# Fitting a nanobody to a hydrophobic patch on a glutaredoxin domain

A surface made largely of leucine, isoleucine and phenylalanine offers plenty of nonpolar area to bury, but few polar groups to fix a partner's orientation. That is the problem at this site on a glutaredoxin domain-containing protein from Spirochaetota.

Target sequence: MNLENLSIKEKEGLRKDHEIMVYALSTCIFCKKALAFLDANHFTYKYLFIDLIPFESKNAIKKELSERFKENVIFPFMVIDARKHLIGFIESEWKMALGA

Starting nanobody: EVQLVESGGGVVQPGRSLRLSCAASGFIDEDEAMHWVRQAPGKGLEWIGNISYSGSTEYNPSLKSLVTISRDDSTNTLYLQMNSLRAEDTAIYYCARGPYLSGSPERILYFIQYWGKGTLVTVSS

Structure prediction before any mutation:
């Protein structure tokens, strides 16, 4: 799936030491907490609400993430530096992964 | 599009019972469950319990004597029956959908995917 054709949102912050991509659901409470955490810690990041894009694109993204990371796709799904991932927003784990 | 709409909240006297409903769009997969979660004023989220694809129920041990989760597959409706309500049961009650996972109530919450907007239950004392 080519992500360039999707409504990926970008948030500019002072911290750019990581390339951060968050896949999320717009109605998910912990997805909102995850984005708020990134905002509060001033990270630059990209995010996509996969429940707001076409079903086919949503399924293609879920399949790609599952195959790439060998992981059940659970949101928020954070990809760090195109190679590491975390599923679910557990604040202590996100702090450790991002040096926050 | 997954939509979850809670109803049945309101003001209720202590000692009374209340049944909340959740109208769901679509059916869960074999590895999913429907959940009830609540948040009292000024408090964190508290997982109440779930009902799996197969109909098996699990409850937060601290609440299991007080609540019953059921569903009606013909109307795709989830229910939460609460008995002997107390002032501390005042909360926003959320219907939710997520993976069917074993674990502590706190861990299960982290993985819940779709949430309703919630319905307020106020137990006046």
């Amino acid at each position: 799936m080519n992500l360039e054709n999707l409504s990926i949102k970008e948030k500019e912050g002072l911290r750019k030491d990581h390339e951060i991509m968050v896949y999320a659901l717009s109605t998910c409470i912990f997805c909102k907490k995850a984005l708020a955490f990134l905002d509060a810690n001033h990270f630059t990041y990209k995010y996509l609400f996969i429940d707001l894009i076409p079903f086919e694109s949503k399924n293609a993204i879920k399949k790609e993430l599952s195959e790439r990371f060998k992981e059940n796709v659970i949101f928020p799904f954070m990809v760090i530096d195109a190679r590491k991932h975390l599923i679910g927003f557990i604040e202590s784990e996100w702090k450790m992964a991002l040096g926050a | 599009e997954v939509q979850l709409v809670e109803s049945g909240g309101g003001v209720v006297q202590p000692g009374r019972s209340l049944r909340l409903s959740c109208a769901a769009s679509g059916f869960i997969d074999e590895d999913e469950a429907m959940h009830w979660v609540r948040q009292a004023p000024g408090k964190g989220l508290e997982w109440i319990g779930n009902i799996s694809y197969s109909g098996s129920t699990e409850y937060n041990p601290s609440l299991k004597s007080l609540v019953t989760i059921s569903r009606d597959d013909s109307t795709n409706t989830l229910y939460l029956q609460m008995n002997s309500l107390r002032a501390e049961d005042t909360a926003i009650y959320y219907c939710a959908r997520g993976p069917y996972l074993s674990g502590s109530p706190e861990r299960i919450l982290y993985f819940i995917q779709y949430w309703g907007k919630g319905t307020l239950v106020t137990v006046s004392s």

All structures and effects on binding here are computed rather than measured, and they may be mistaken. Numbering is sequential along each chain and follows no antibody scheme.

In the binder's CDR3 loop, L109 and Y110 rest on target F30, with Y110 also reaching target I90. Binder F111 meets target I74 and I87, and binder Y114 meets target L25. Binder Q113 lies against target L25, I74 and F75 and hydrogen-bonds to the F75 backbone. The binder's framework residues L45, Y94 and W115 together cover target C28, I29 and F30.

Every swap is made in the binder's current lead, initially this starting nanobody.

## Y110W+Y114W

Y110 touches target F30 and I90, and Y114 touches target L25. What happens if both become tryptophan?

The design is predicted to bind far worse and is dropped. It has no reliable placement on the target. One or both larger rings may not fit.

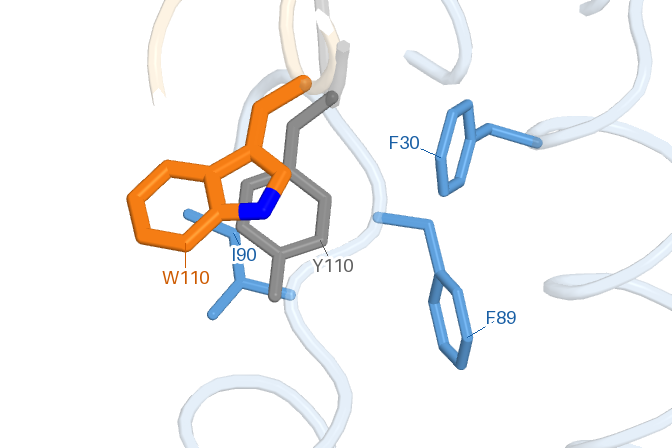
Y110W near target F30, F89 and I90, with the old side chain gray, the new one orange and target residues blue. These views use one predicted model apiece and draw its polar contacts as dashes; the discussion ignores those that don't recur across predictions.

## I112L

I112, in CDR3, only grazes target C28. Does changing it to leucine matter?

Predicted binding is improved, and this becomes the current lead. Leucine also just grazes C28, so the contacts do not explain the gain.

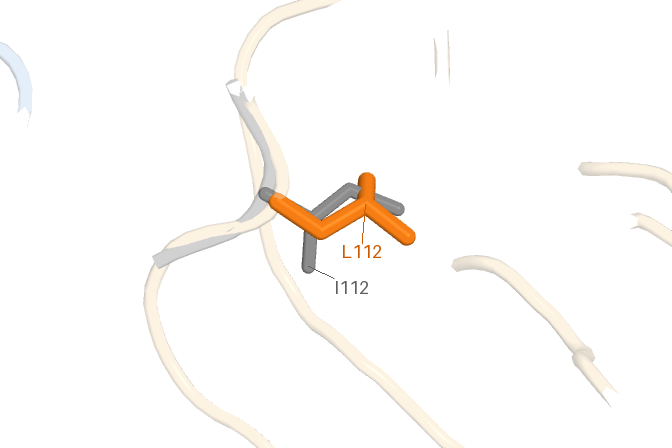
I112L, with no target residue close enough to draw.

## L112Y+Q113M

L112 brushes target C28, while Q113 meets target L25, I74 and F75 and bonds to the F75 backbone. How do tyrosine and methionine fare here?

The pair is predicted to weaken binding greatly and is discarded. No dependable complex emerges. Methionine lacks glutamine's hydrogen-bonding amide, a plausible cause, though tyrosine's bulk may contribute.

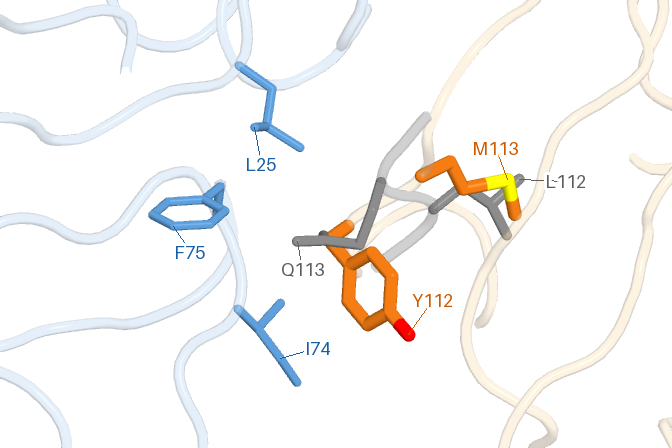
L112Y+Q113M laid onto the earlier pose, beside target L25, I74 and F75.

## L109G+Y110F+Y114L

L109 contacts target F30, Y110 contacts target F30 and I90, and Y114 contacts target L25. What follows from trimming all three?

The design underperforms heavily in silico, so the current lead stays. Its position on the target is uncertain. Glycine removes a nonpolar side chain and may loosen the loop, but no swap is isolated.

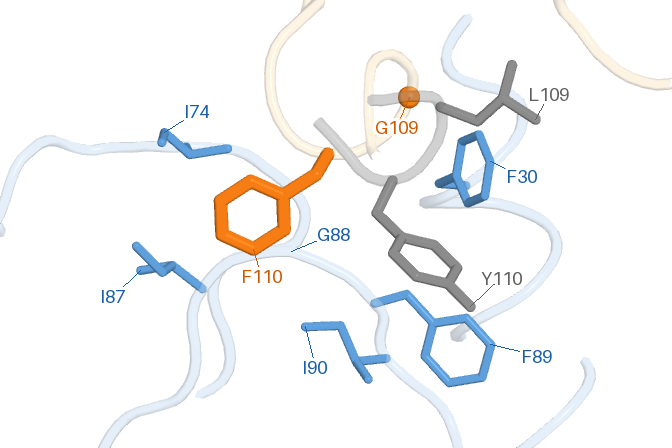
L109G and Y110F with target residues including F30, I87 and I90.

## Y53S+Y110P+L112I

Y53, in CDR2, has no lasting target contact, Y110 lies against target F30 and I90, and L112 skims target C28. What do serine, proline and a return to isoleucine do?

The design is predicted to bind better and becomes the current lead, differing from the start by Y53S+Y110P. P110 keeps both contacts, and binder F111 now reaches target I90. A compact proline may shape the loop or make room for its neighbor, although credit cannot be divided among the swaps.

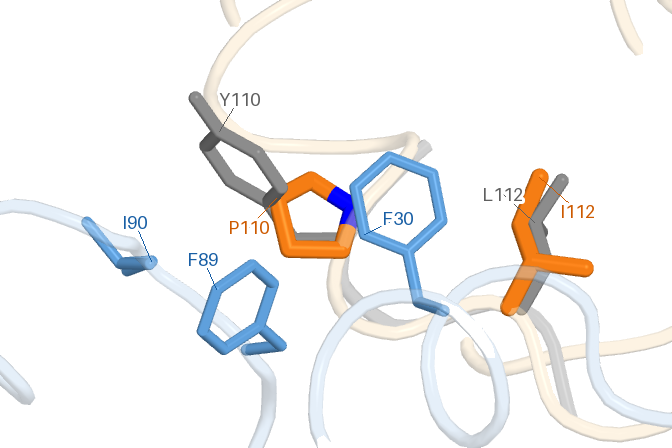
Y110P and L112I with target F30, F89 and I90.

## L109V+Y114D

L109 rests on target F30, and Y114 on target L25. How do valine and aspartate compare?

Predicted binding is sharply reduced, and neither swap is kept. The binder finds no clear docking position. Valine may be too short, or a charge beside L25 may be costly.

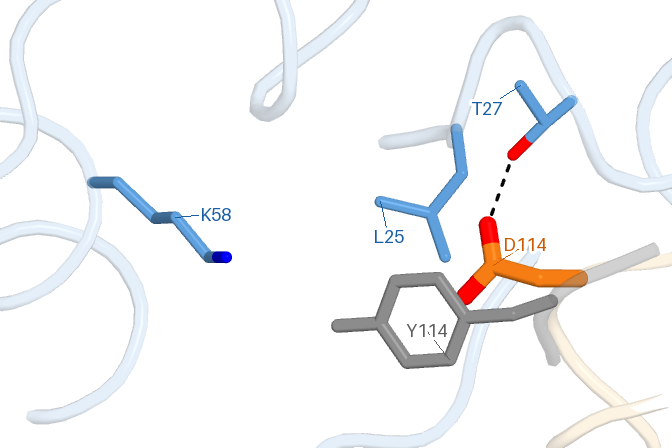
Y114D near target L25, T27 and K58.

## L109Y+F111L+Y114D

F111 spans target I74, I87, G88 and I90, while L109 and Y114 meet target F30 and L25, respectively. What if all three change?

This design is predicted to bind much worse and is set aside. Its contacts cannot be read reliably. Losing the broad F111 ring could matter, but so could L109Y or the recurring Y114D.

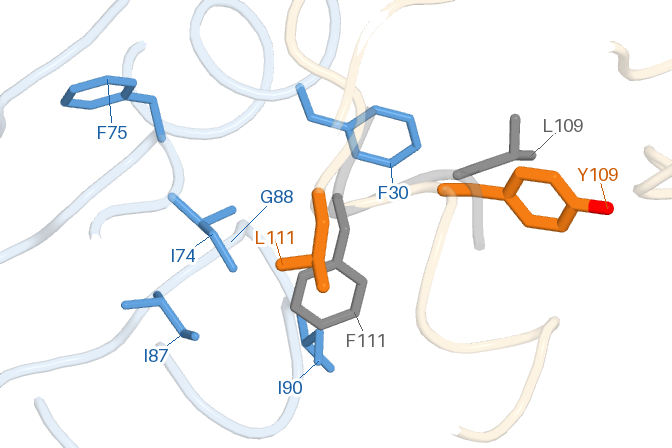
L109Y and F111L with target residues including F30, I74, I87 and I90.

## Y114R

Y114 leans on target L25. What does arginine do in its place?

Predicted binding is essentially unchanged, and the current lead keeps tyrosine. R114 still touches L25, and binder W115 gains a backbone-to-backbone hydrogen bond with target T27. However, the new positive charge sits near target K58, and repulsion may offset any gain.

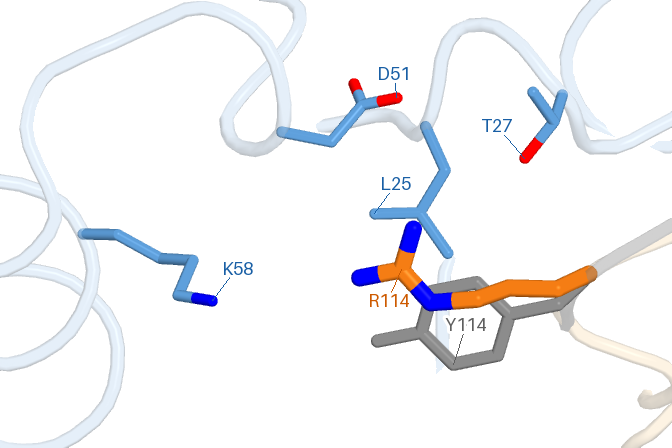
Y114R near target L25, T27, D51 and K58.

## Q113I

Q113 touches target I74 and F75 and hydrogen-bonds to the F75 backbone. How does isoleucine fare among these nonpolar neighbors?

The swap is predicted to weaken binding severely and is rejected. No convincing bound arrangement remains. Isoleucine's side chain, like methionine's earlier, cannot replace the amide, suggesting that the hydrogen bond helps position the loop.

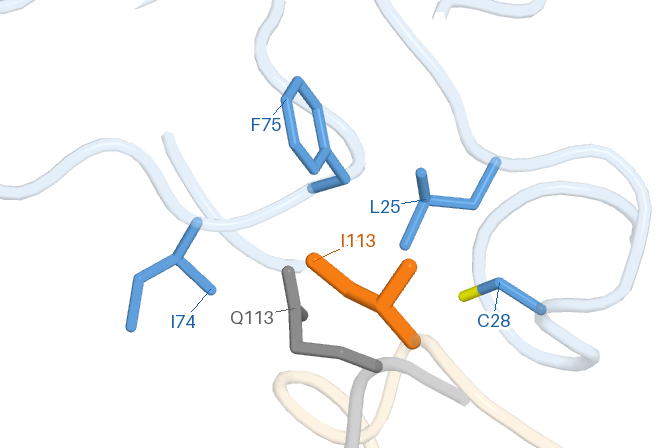
Q113I laid onto the earlier pose, beside target L25, C28, I74 and F75.

## S104N+L109I+P110Y

S104, in CDR3, makes no consistent target contact, L109 meets target F30, and P110 meets target F30 and I90. What comes of asparagine, isoleucine and tyrosine?

The design underperforms by a wide margin in silico and is dropped. Its placement is unresolved. Tyrosine may undo a benefit of proline, but the starting nanobody docks with Y110, so that ring alone is an incomplete explanation.

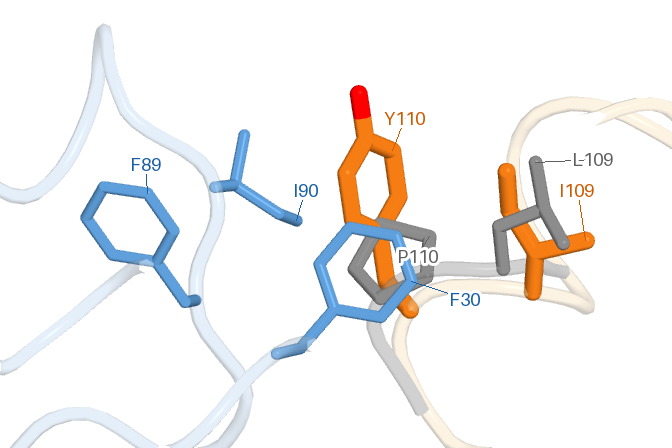
L109I and P110Y with target F30, F89 and I90.

## L109T

L109 sits against target F30. What changes with threonine?

Predicted binding is reduced, so leucine stays. T109 still touches F30, but a shorter, more polar side chain probably covers the ring less well.

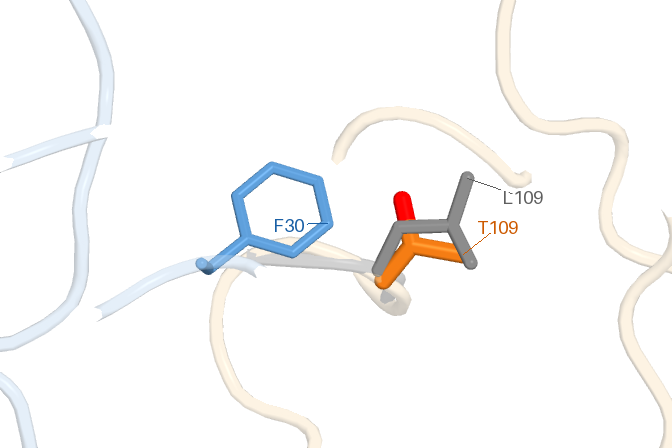
L109T beside target F30.

## S56T+P110R

S56, in CDR2, has no stable target contact, while P110 bridges target F30 and I90. How do threonine and arginine perform?

The design is predicted to bind worse and is not kept. R110 retains F30, but both it and binder F111 lose target I90. That loss points toward arginine as the cause, though S56T is not tested separately.

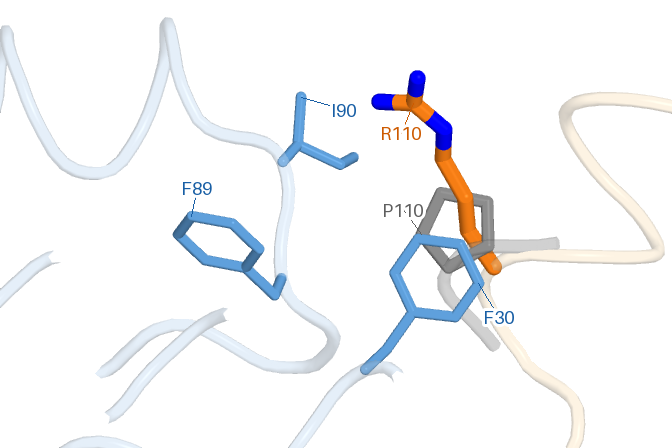
P110R near target F30, F89 and I90.

## L109M+P110V

L109 and P110 share target F30, and P110 also touches target I90. What happens with methionine and valine?

The pair is predicted to strengthen binding and gives the new current lead. M109 keeps F30, and V110 touches target G88 as well as F30 and I90, although binder F111 loses I90. Flexible methionine and compact valine may fit this surface more closely, with either or both responsible.

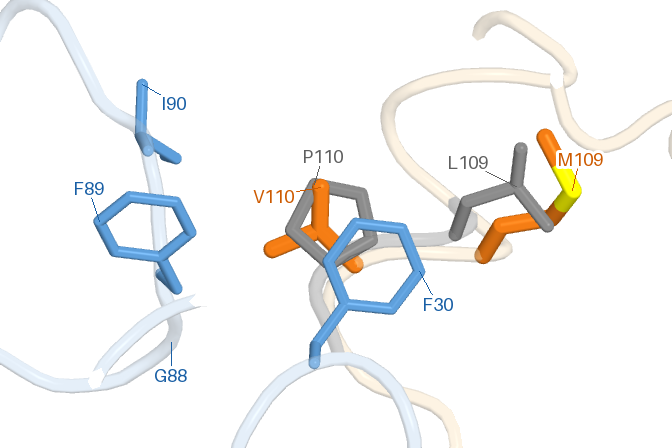
L109M+P110V with target F30, G88, F89 and I90.

## P99L+V110I

P99, in CDR3, lightly brushes target I74, and V110 contacts target F30, G88 and I90. What is the effect of enlarging both?

Predicted binding is greatly reduced, and the current lead stands. L99 now rests on I74 and I110 keeps valine's partners, but binder F111 loses target I87 and binder Q113 loses target L25. The added bulk may shift the loop, making one contact at the expense of others.

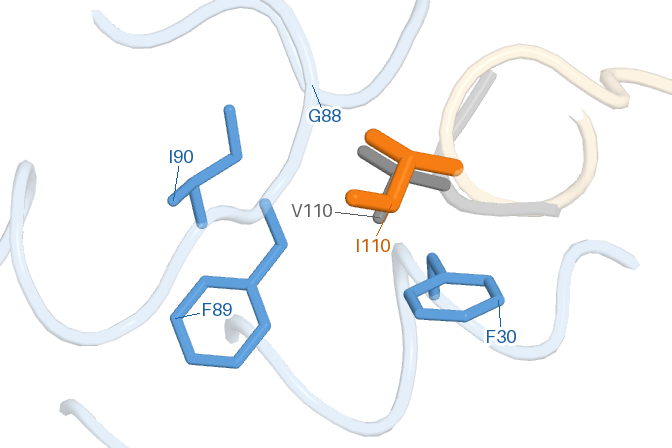
V110I near target F30, G88, F89 and I90.

## S56I+M109L+V110P

S56 lacks a regular target partner, M109 meets target F30, and V110 meets target F30, G88 and I90. What if isoleucine at 56 accompanies a return to leucine and proline?

The design underperforms in silico and is discarded. Binder F111 regains target I90, but position 110 loses target G88 and binder Q113 loses target L25. This fits a preference for the methionine and valine pair, although S56I may contribute.

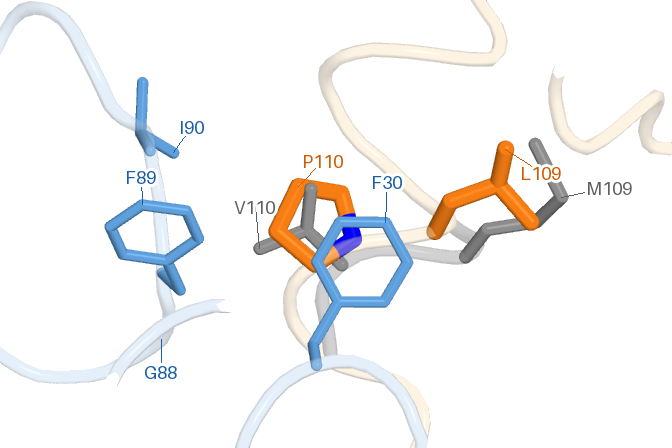
M109L and V110P with target F30, G88, F89 and I90.

## V110R

V110 lies against target F30, G88 and I90. What does arginine do as the only swap?

It is predicted to bind far worse, so valine stays. R110 keeps only F30. A long, charged side chain probably cannot settle onto the nonpolar patch that valine covers.

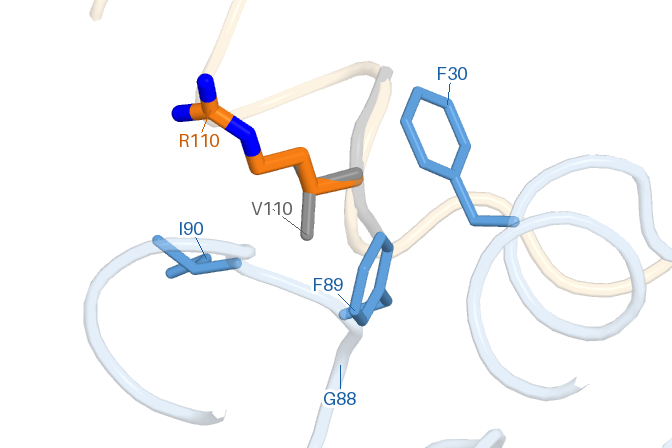
V110R near target F30, G88, F89 and I90.

## Y53S+L109M+Y110V

The best design overall is the one produced by L109M+P110V, which differs from the start by Y53S+L109M+Y110V. It is predicted to bind far better than the starting nanobody, with a confidently modelled interface.

Final sequence: EVQLVESGGGVVQPGRSLRLSCAASGFIDEDEAMHWVRQAPGKGLEWIGNISSSGSTEYNPSLKSLVTISRDDSTNTLYLQMNSLRAEDTAIYYCARGPYLSGSPERIMVFIQYWGKGTLVTVSS

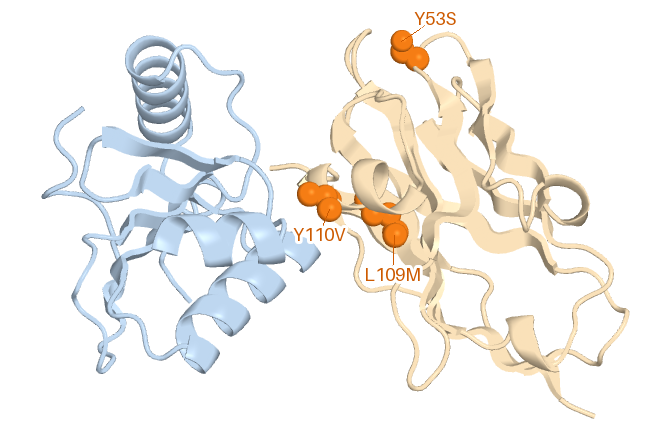
The whole final complex, with the target pale blue, the binder pale orange and the side chains changed from the start as orange spheres.

## What this target wants from a binder

The predictions favor closely fitted nonpolar side chains around a polar anchor. That anchor is binder Q113, hydrogen-bonded to the backbone of target F75. Nearby, binder F111 covers target I74, I87 and G88, and binder Y114 covers target L25, a job arginine does about equally well.

Against target F30, the favored combination is methionine at binder position 109 and a compact, nonpolar valine at 110, which also reaches target G88 and I90. Leucine with proline is the runner-up.

The framework completes the modelled interface. Binder L45, Y94 and W115 cover the target from T27 to F30, and binder E1 touches target D51 and forms a salt bridge with target K58. These positions are never varied, so their preferences are untested.

The predictions argue against replacing the amide at binder position 113 with a nonpolar group, putting arginine at 110, or using short, polar threonine at 109. Less certainly, because the swaps come in combination, they also disfavor aromatic rings at 110, aspartate at 114, loss of the F111 ring, and enlarging 99 and 110 together.